Design review of a minibinder against a DUF6265 family protein

The target was a DUF6265 family protein from Alphaproteobacteria, or possibly one domain of it. Its binding site lay mostly on beta strands, where aromatic and other nonpolar side chains formed a surface bordered by polar and charged ones.

Target sequence: MPRPRLLAYAAIAFLACPSAHAGDFDWLTGHWRSEQGSKVSEEMWTNGEGGVYFAVNRSLKDGKTGNFEFIRITTGPDAAYIAQPGGGTPVAFPLVEHSASSAVFLKPDHDYPQKISYVRDGNRLTATISKADGADATSWAWTLVEE

Starting design, a 94-residue minibinder: MEARRELEEFFEEIFPDADEEEREFFRQMTLFIARSILEEAPDGDLDELWERFRSTFRRFFRYSTPSGGLAPITDEELKRIFLLAVEILEEERR

The two are predicted to dock like this:
């Protein structure tokens, strides 16, 4: 069974962090919202001024703020998604690929998640977290709030 | 710490109608933005860092408080919040 050894070596050698420029994640910028009854999920992204995109993810129930997470995406040669759940200790996920409407970040030595991806399709934004190989995936989707 | 307590008291003063969870969200957002800006530009000019903080904070505040929400925050109030955040973060480095 040579496949697992080949895949392991290829994954290690292949997943160097690509560069990203300011502006490369402008498709994320905006106020994204999802409602189900009295529960609201929001993710709010700034533009990339200064080479960093800032974001807040938060939940509301009956109009009251519940859980929140602070996020940033850094650009440049070491581009990464950096999460701070509840304002706590940051965890960085290096960028491994991106397009005009998508991005994938990977930290294989993290317990969970190991992979974070975003895809935009029109006014819909989908985030997916999973293990590095895509197992145990969970997704959320939001709609762009018109301003 | 004195700066942290001052920040807590100031948020109570300017947002008296918010509940404690909402004030805590904005306090943590303050520290998150300030820490991130200082980490990305540790030698940055304070006036330049203030402008980045102001822009970022106001965008999140607008998204978080739709029309009819919390009262608008003035630049004077926000600059005080920024300077307290810098003081807190500098004390953490000691």
């Amino acid at each position: 069974m040579p496949r697992p050894r080949l895949l392991a070596y290829a994954a290690i050698a292949f997943l160097a962090c690509p560069s990203a420029h300011a502006g490369d994640f402008d498709w994320l910028t905006g106020h994204w919202r999802s409602e189900q009854g009295s529960k609201v999920s929001e993710e709010m992204w700034t533009n990339g001024e200064g080479g960093v995109y800032f974001a807040v993810n938060r939940s509301l129930k009956d109009g009251k703020t519940g859980n929140f997470e602070f996020i940033r995406i850094t650009t440049g040669p070491d581009a990464a998604y950096i999460a701070q759940p509840g304002g706590g200790t940051p965890v960085a996920f290096p960028l491994v690929e991106h397009s005009a409407s998508s991005a994938v970040f990977l930290k294989p030595d993290h317990d969970y998640p190991q992979k974070i991806s975003y895809v935009r399709d029109g006014n819909r934004l989908t985030a997916t977290i999973s293990k590095a190989d895509g197992a145990d995936a969970t997704s959320w989707a939001w709609t762009l709030v018109e301003e | 710490m004195e700066a942290r307590r001052e920040l807590e008291e100031f948020f109570e003063e300017i947002f008296p109608d918010a509940d404690e969870e909402e004030r805590e969200f904005f306090r943590q957002m303050t520290l998150f933005i300030a820490r991130s800006i200082l980490e990305e530009a540790p030698d940055g000019d304070l006036d330049e860092l203030w402008e980045r903080f102001r822009s970022t904070f106001r965008r999140f505040f607008r998204y978080s408080t739709p029309s009819g929400g919390l009262a608008p925050i003035t630049d004077e109030e926000l600059k005080r919040i920024f300077l307290l955040a810098v003081e807190i973060l500098e004390e953490e480095r000691r």

The binder's second helix lay across target Phe54, Phe68 and Phe70, while its third covered the stretch from Phe54 toward Met44 and His31. All structures and outcomes here were computed, not measured, and may not reflect real binding. Each round tested an edit on the baseline, the best design up to that point.

Round 1 made F32E in the second helix, where binder Phe32 had rested against target Phe54, Phe70, Ile71 and Gln84. The predicted affinity trailed that of the baseline by a wide margin. The variant could not be placed reliably on the target, probably because a charge had replaced a ring in largely nonpolar surroundings.

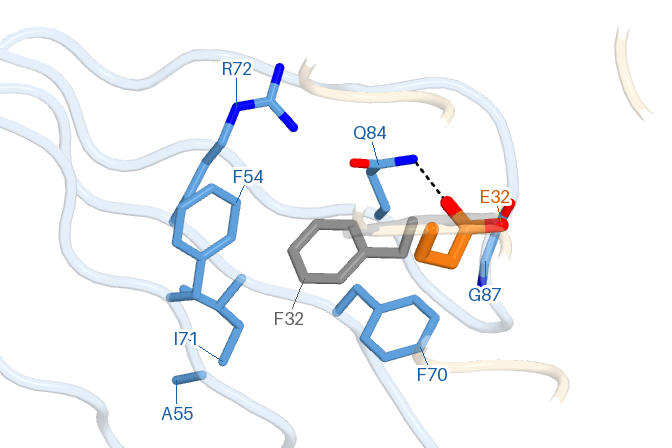
F32E near target Phe54, Phe70, Ile71 and Gln84, with the old side chain gray, the new one orange and target residues blue. Only one of the repeated predictions is pictured each time, with dashes for its possible hydrogen bonds; only those that persist from model to model count as bonds in the text.

Round 2 made I37K in the same helix, where binder Ile37 had only grazed target Phe54. The edit was predicted to leave the strength of the interaction about the same, and it was not kept. Lys37 settled against Phe54, but binder Ser36 lost its hydrogen bond to target Arg72, so gains and losses may have cancelled.

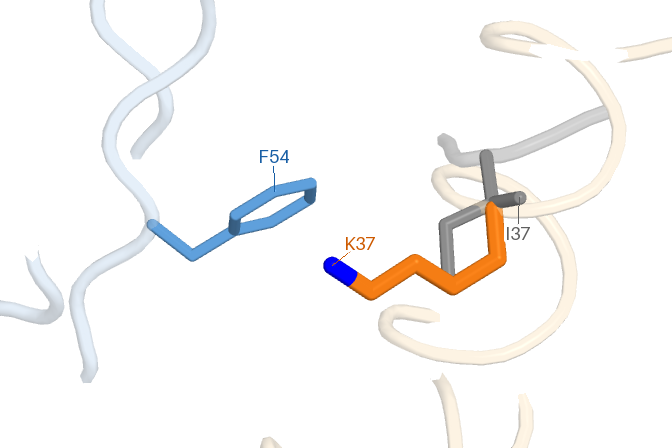
I37K beside target Phe54.

Round 3 made F25W in the second helix, where binder Phe25 had touched target Val56, Arg58, Thr65, Phe68 and Phe70. The model suggested that this greatly hindered recognition of the target. No dependable bound arrangement emerged, perhaps because the larger indole did not fit the space the phenyl ring had filled.

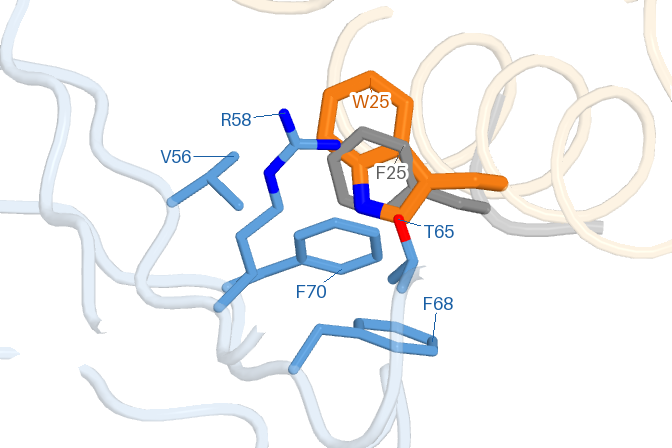
F25W among target Val56, Arg58, Thr65, Phe68 and Phe70.

Round 4 made F25E, putting an acid where that same binder ring had met target Arg58 and its mostly nonpolar neighbors. The edit severely compromised predicted affinity. The binder's placement was again uncertain. Any attraction to Arg58 apparently could not replace the ring's packing, and the two edits together suggested that both size and nonpolar character mattered here.

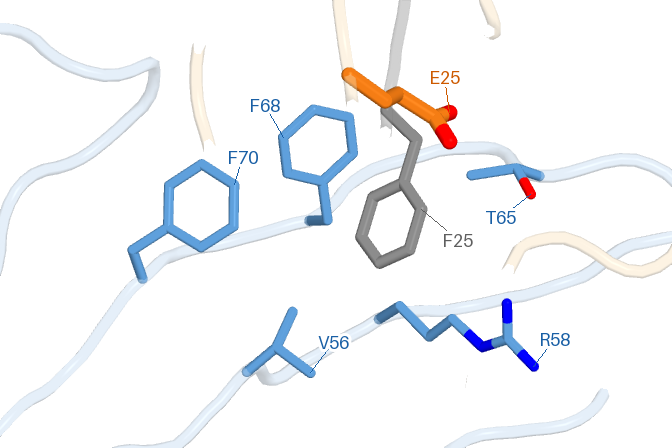
F25E among target Val56, Arg58, Thr65, Phe68 and Phe70.

Round 5 made F32I, replacing the binder ring that lay against target Phe54, Phe70, Ile71 and Gln84. In the model, the variant seemed to bind less strongly than the baseline. Ile32 reached only Phe70 and Gln84, and binder Ser36 lost contact with target Arg72. Being nonpolar was probably not enough without the breadth of a ring.

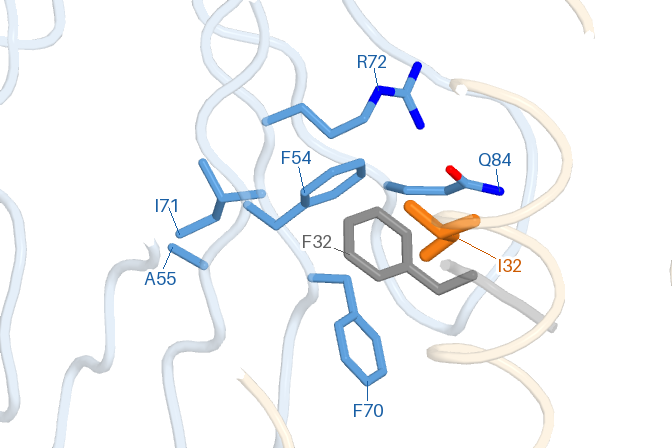
F32I near target Phe54, Phe70, Ile71, Arg72 and Gln84.

Round 6 made Y63F in the third helix, where binder Tyr63 had contacted target Gly30, His31, Met44 and Glu147. The variant roughly tied with the baseline on predicted affinity and was set aside. Phe63 kept only His31 and Met44, suggesting that the hydroxyl and the other contacts had contributed little.

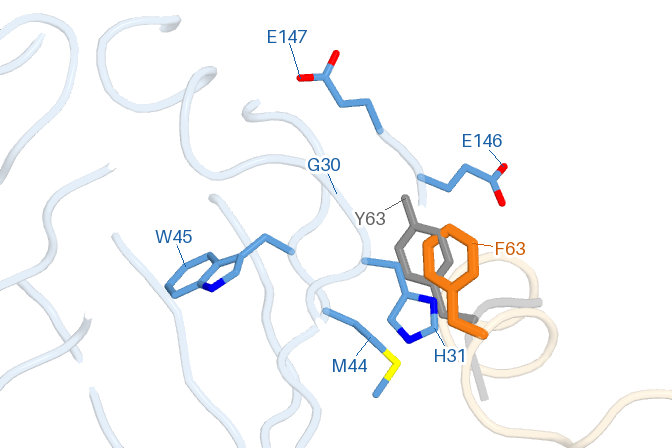
Y63F near target Gly30, His31, Met44 and Glu147.

Round 7 made Y63M, again replacing the binder tyrosine beside target Gly30, His31, Met44 and Glu147. The predicted affinity exceeded that of the baseline, and the edit was carried forward. Met63 touched His31 and Met44, while binder Phe32 lost contact with target Gln84. Phenylalanine at position 63 had reached the same partners, so contacts alone did not explain the gain; a flexible chain may have fitted them better.

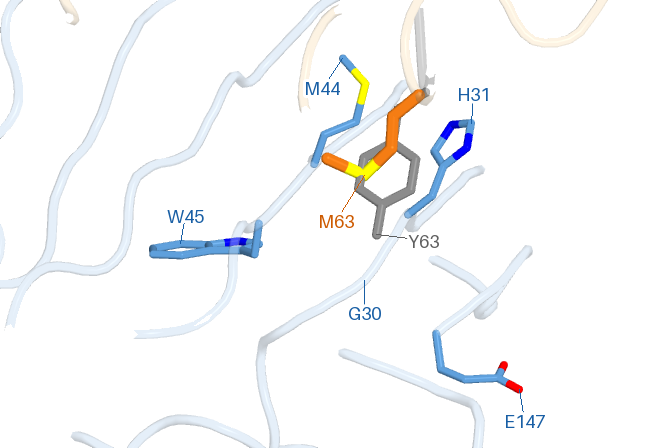
Y63M near target Gly30, His31, Met44 and Glu147.

Round 8 made Q28Y in the second helix, where binder Gln28 had leaned on target Phe68 and Phe70. The edit was predicted to weaken the interaction. Tyr28 kept both partners and also reached the target loop at Gly86 and Gly87. The added bulk may have crowded that loop, since a wider footprint need not mean a better fit.

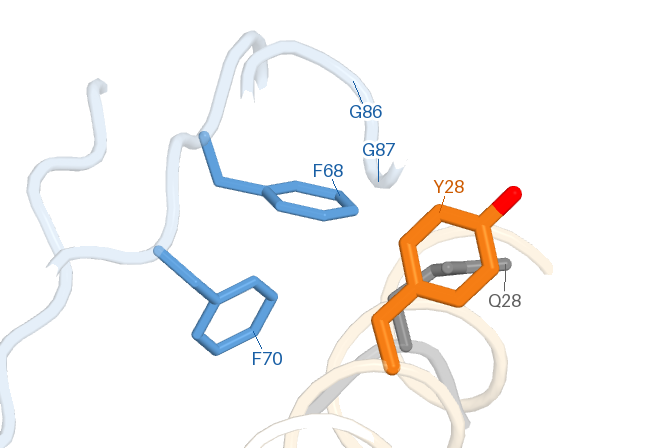
Q28Y near target Phe68, Phe70, Gly86 and Gly87.

Round 9 made I37T, replacing the binder isoleucine that brushed target Phe54. The model suggested that this hindered recognition. Thr37 made no consistent target contact, and binder Glu40 came away from target Val52. Since lysine had been tolerated, the position may have needed a longer hydrocarbon portion to support nearby packing.

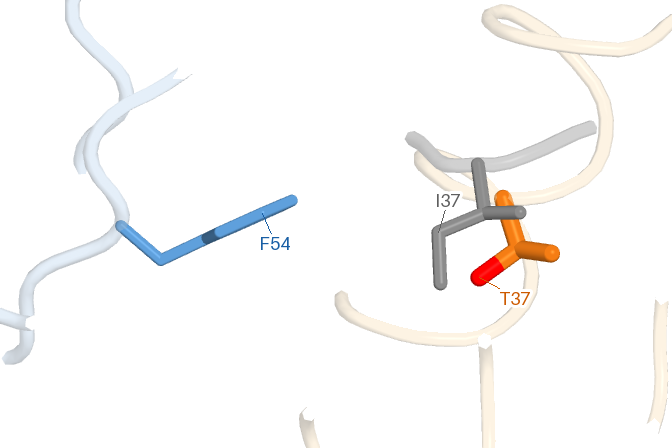
I37T beside target Phe54.

Round 10 made S64K in the third helix, where binder Ser64 had formed a backbone hydrogen bond to target Arg58. The edit compromised predicted affinity. That bond survived and packing was added elsewhere, so the contacts gave no clear explanation. Repulsion between the new lysine and Arg58 was one possibility.

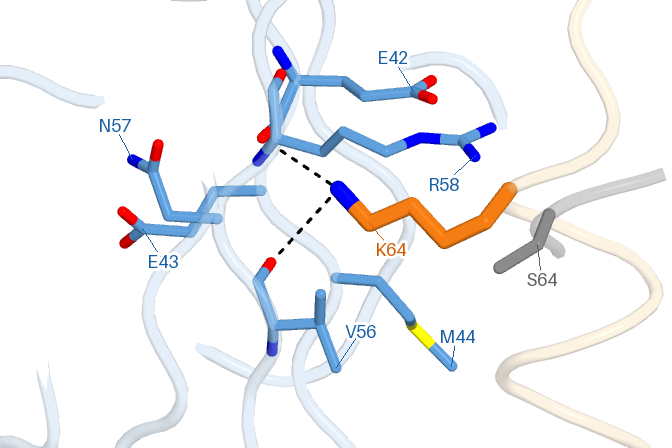
S64K near target Glu42, Met44, Val56 and Arg58.

Round 11 made F32W on the Y63M baseline, in which binder Phe32 touched target Phe54, Phe70 and Ile71. The variant was predicted to bind more strongly and became the baseline. Trp32 kept those partners, added target Ala55, Val56 and Arg72, and hydrogen bonded to Gln84, although binder Phe25 lost contact with Phe70. The indole probably suited this spot by pairing a broad nonpolar face with a hydrogen bond donor, which glutamate and isoleucine could not offer.

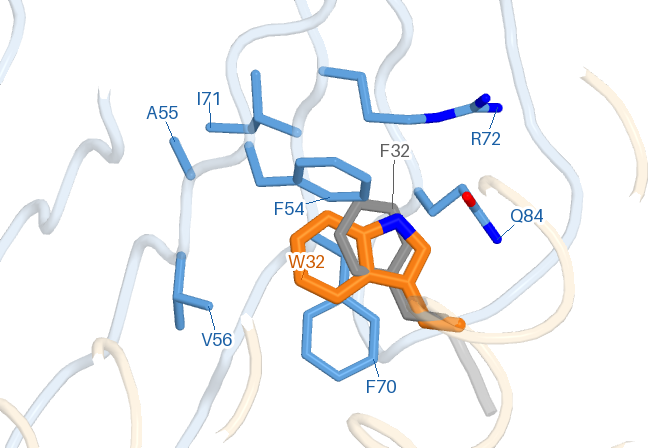
F32W among target Phe54, Ala55, Val56, Phe70, Ile71, Arg72 and Gln84.

Round 12 made S36V in the second helix, where binder Ser36 had touched target Phe54 and Arg72 and hydrogen bonded to the latter. Against the baseline, the variant won on predicted affinity, and the edit was kept. Val36 held both partners without the hydrogen bond, and binder Trp32 no longer touched Arg72. Nonpolar packing beside Phe54 was probably worth more than the polar bond it replaced.

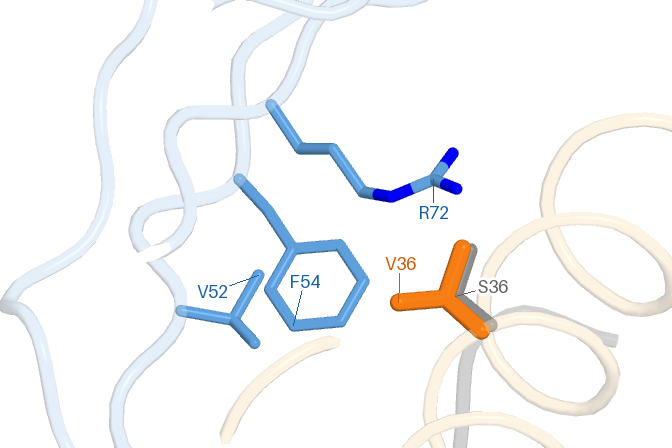
S36V near target Val52, Phe54 and Arg72.

Round 13 made M29S in the second helix, where binder Met29 had rested on target Phe70. The computed affinity fell far below that of the baseline. Ser29 still touched Phe70, so no lost partner accounted for the drop. A small polar side chain presumably covered the ring less well and may have left a gap.

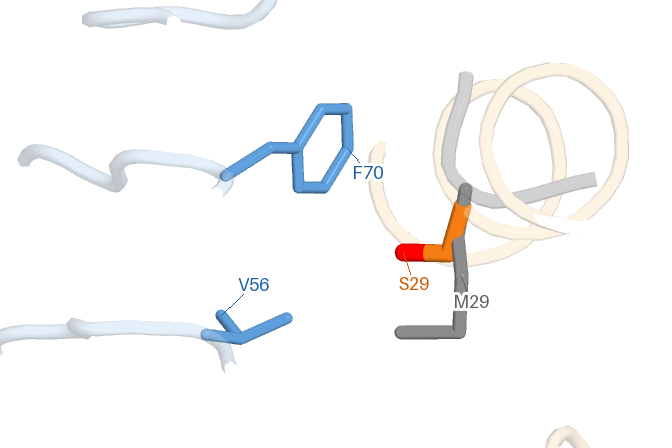
M29S near target Val56 and Phe70.

Round 14 made I33Q in the same helix, where binder Ile33 had made only glancing contact with target Phe54. The edit was predicted to weaken the interaction greatly. Gln33 also just skimmed Phe54, and binder Trp32 lost contact with target Ala55, a small change for so large an effect. The isoleucine may have supported the binder's own nonpolar core and so held the interface in shape.

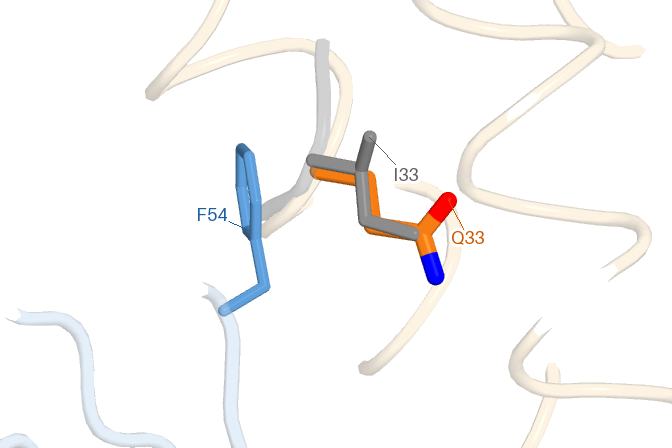
I33Q beside target Phe54.

Round 15 made E22N in the second helix, where binder Glu22 had lacked any lasting target contact. The model suggested little effect on recognition, and the baseline stood. Asn22 hydrogen bonded to the backbone of target Gly63 and Thr65 and to the Thr65 side chain. Binder Ser64, however, lost its bond to target Arg58, and binder Glu40 its contact with target Val52, which may have offset the gain.

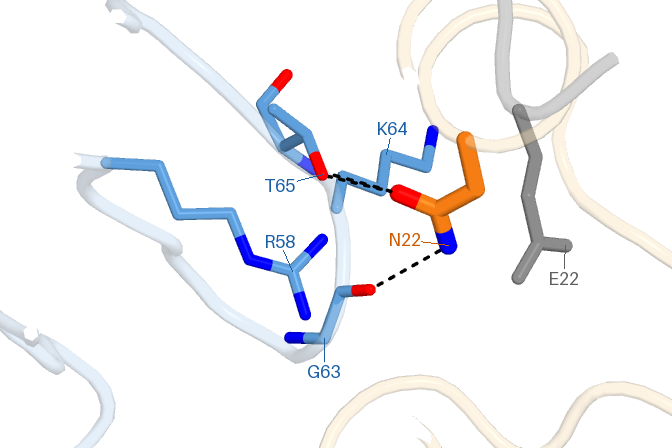
E22N near target Arg58, Gly63, Lys64 and Thr65.

The best design overall carried F32W/S36V/Y63M. It was predicted to bind far better than the starting design, and its interface was modelled with confidence.

Final sequence: MEARRELEEFFEEIFPDADEEEREFFRQMTLWIARVILEEAPDGDLDELWERFRSTFRRFFRMSTPSGGLAPITDEELKRIFLLAVEILEEERR

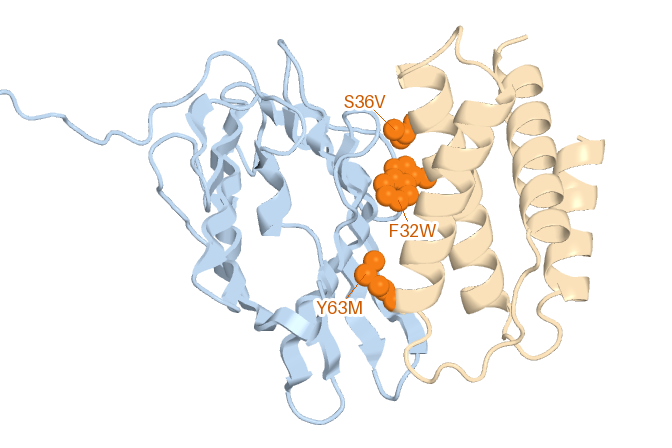
The final complex, with the target pale blue, the binder pale orange and the F32W/S36V/Y63M side chains as orange spheres.

The predictions favored well-fitted nonpolar cover over target Phe54, Val56, Phe68 and Phe70. On the binder, that meant phenylalanine at 25, methionine at 29, isoleucine at 33, valine at 36, and at 32 a tryptophan able to hydrogen bond to target Gln84. At binder position 63, flexible methionine was favored over either ring tried against target His31 and Met44. Binder Phe60 also spanned target Met44, Thr46 and Phe54 through Val56, and binder Arg62 formed a salt bridge with target Glu146 in the final model, but neither was edited, so their importance remained untested.

The predictions argued against acids at binder positions 25 and 32, tryptophan at 25, isoleucine at 32, tyrosine at 28, lysine at 64, threonine at 37, and the polar replacements tried at 29 and 33. Extra contacts or hydrogen bonds with the target's flanking loops brought no predicted gain, and the edits that helped appeared to do so by fitting the strand surface more closely.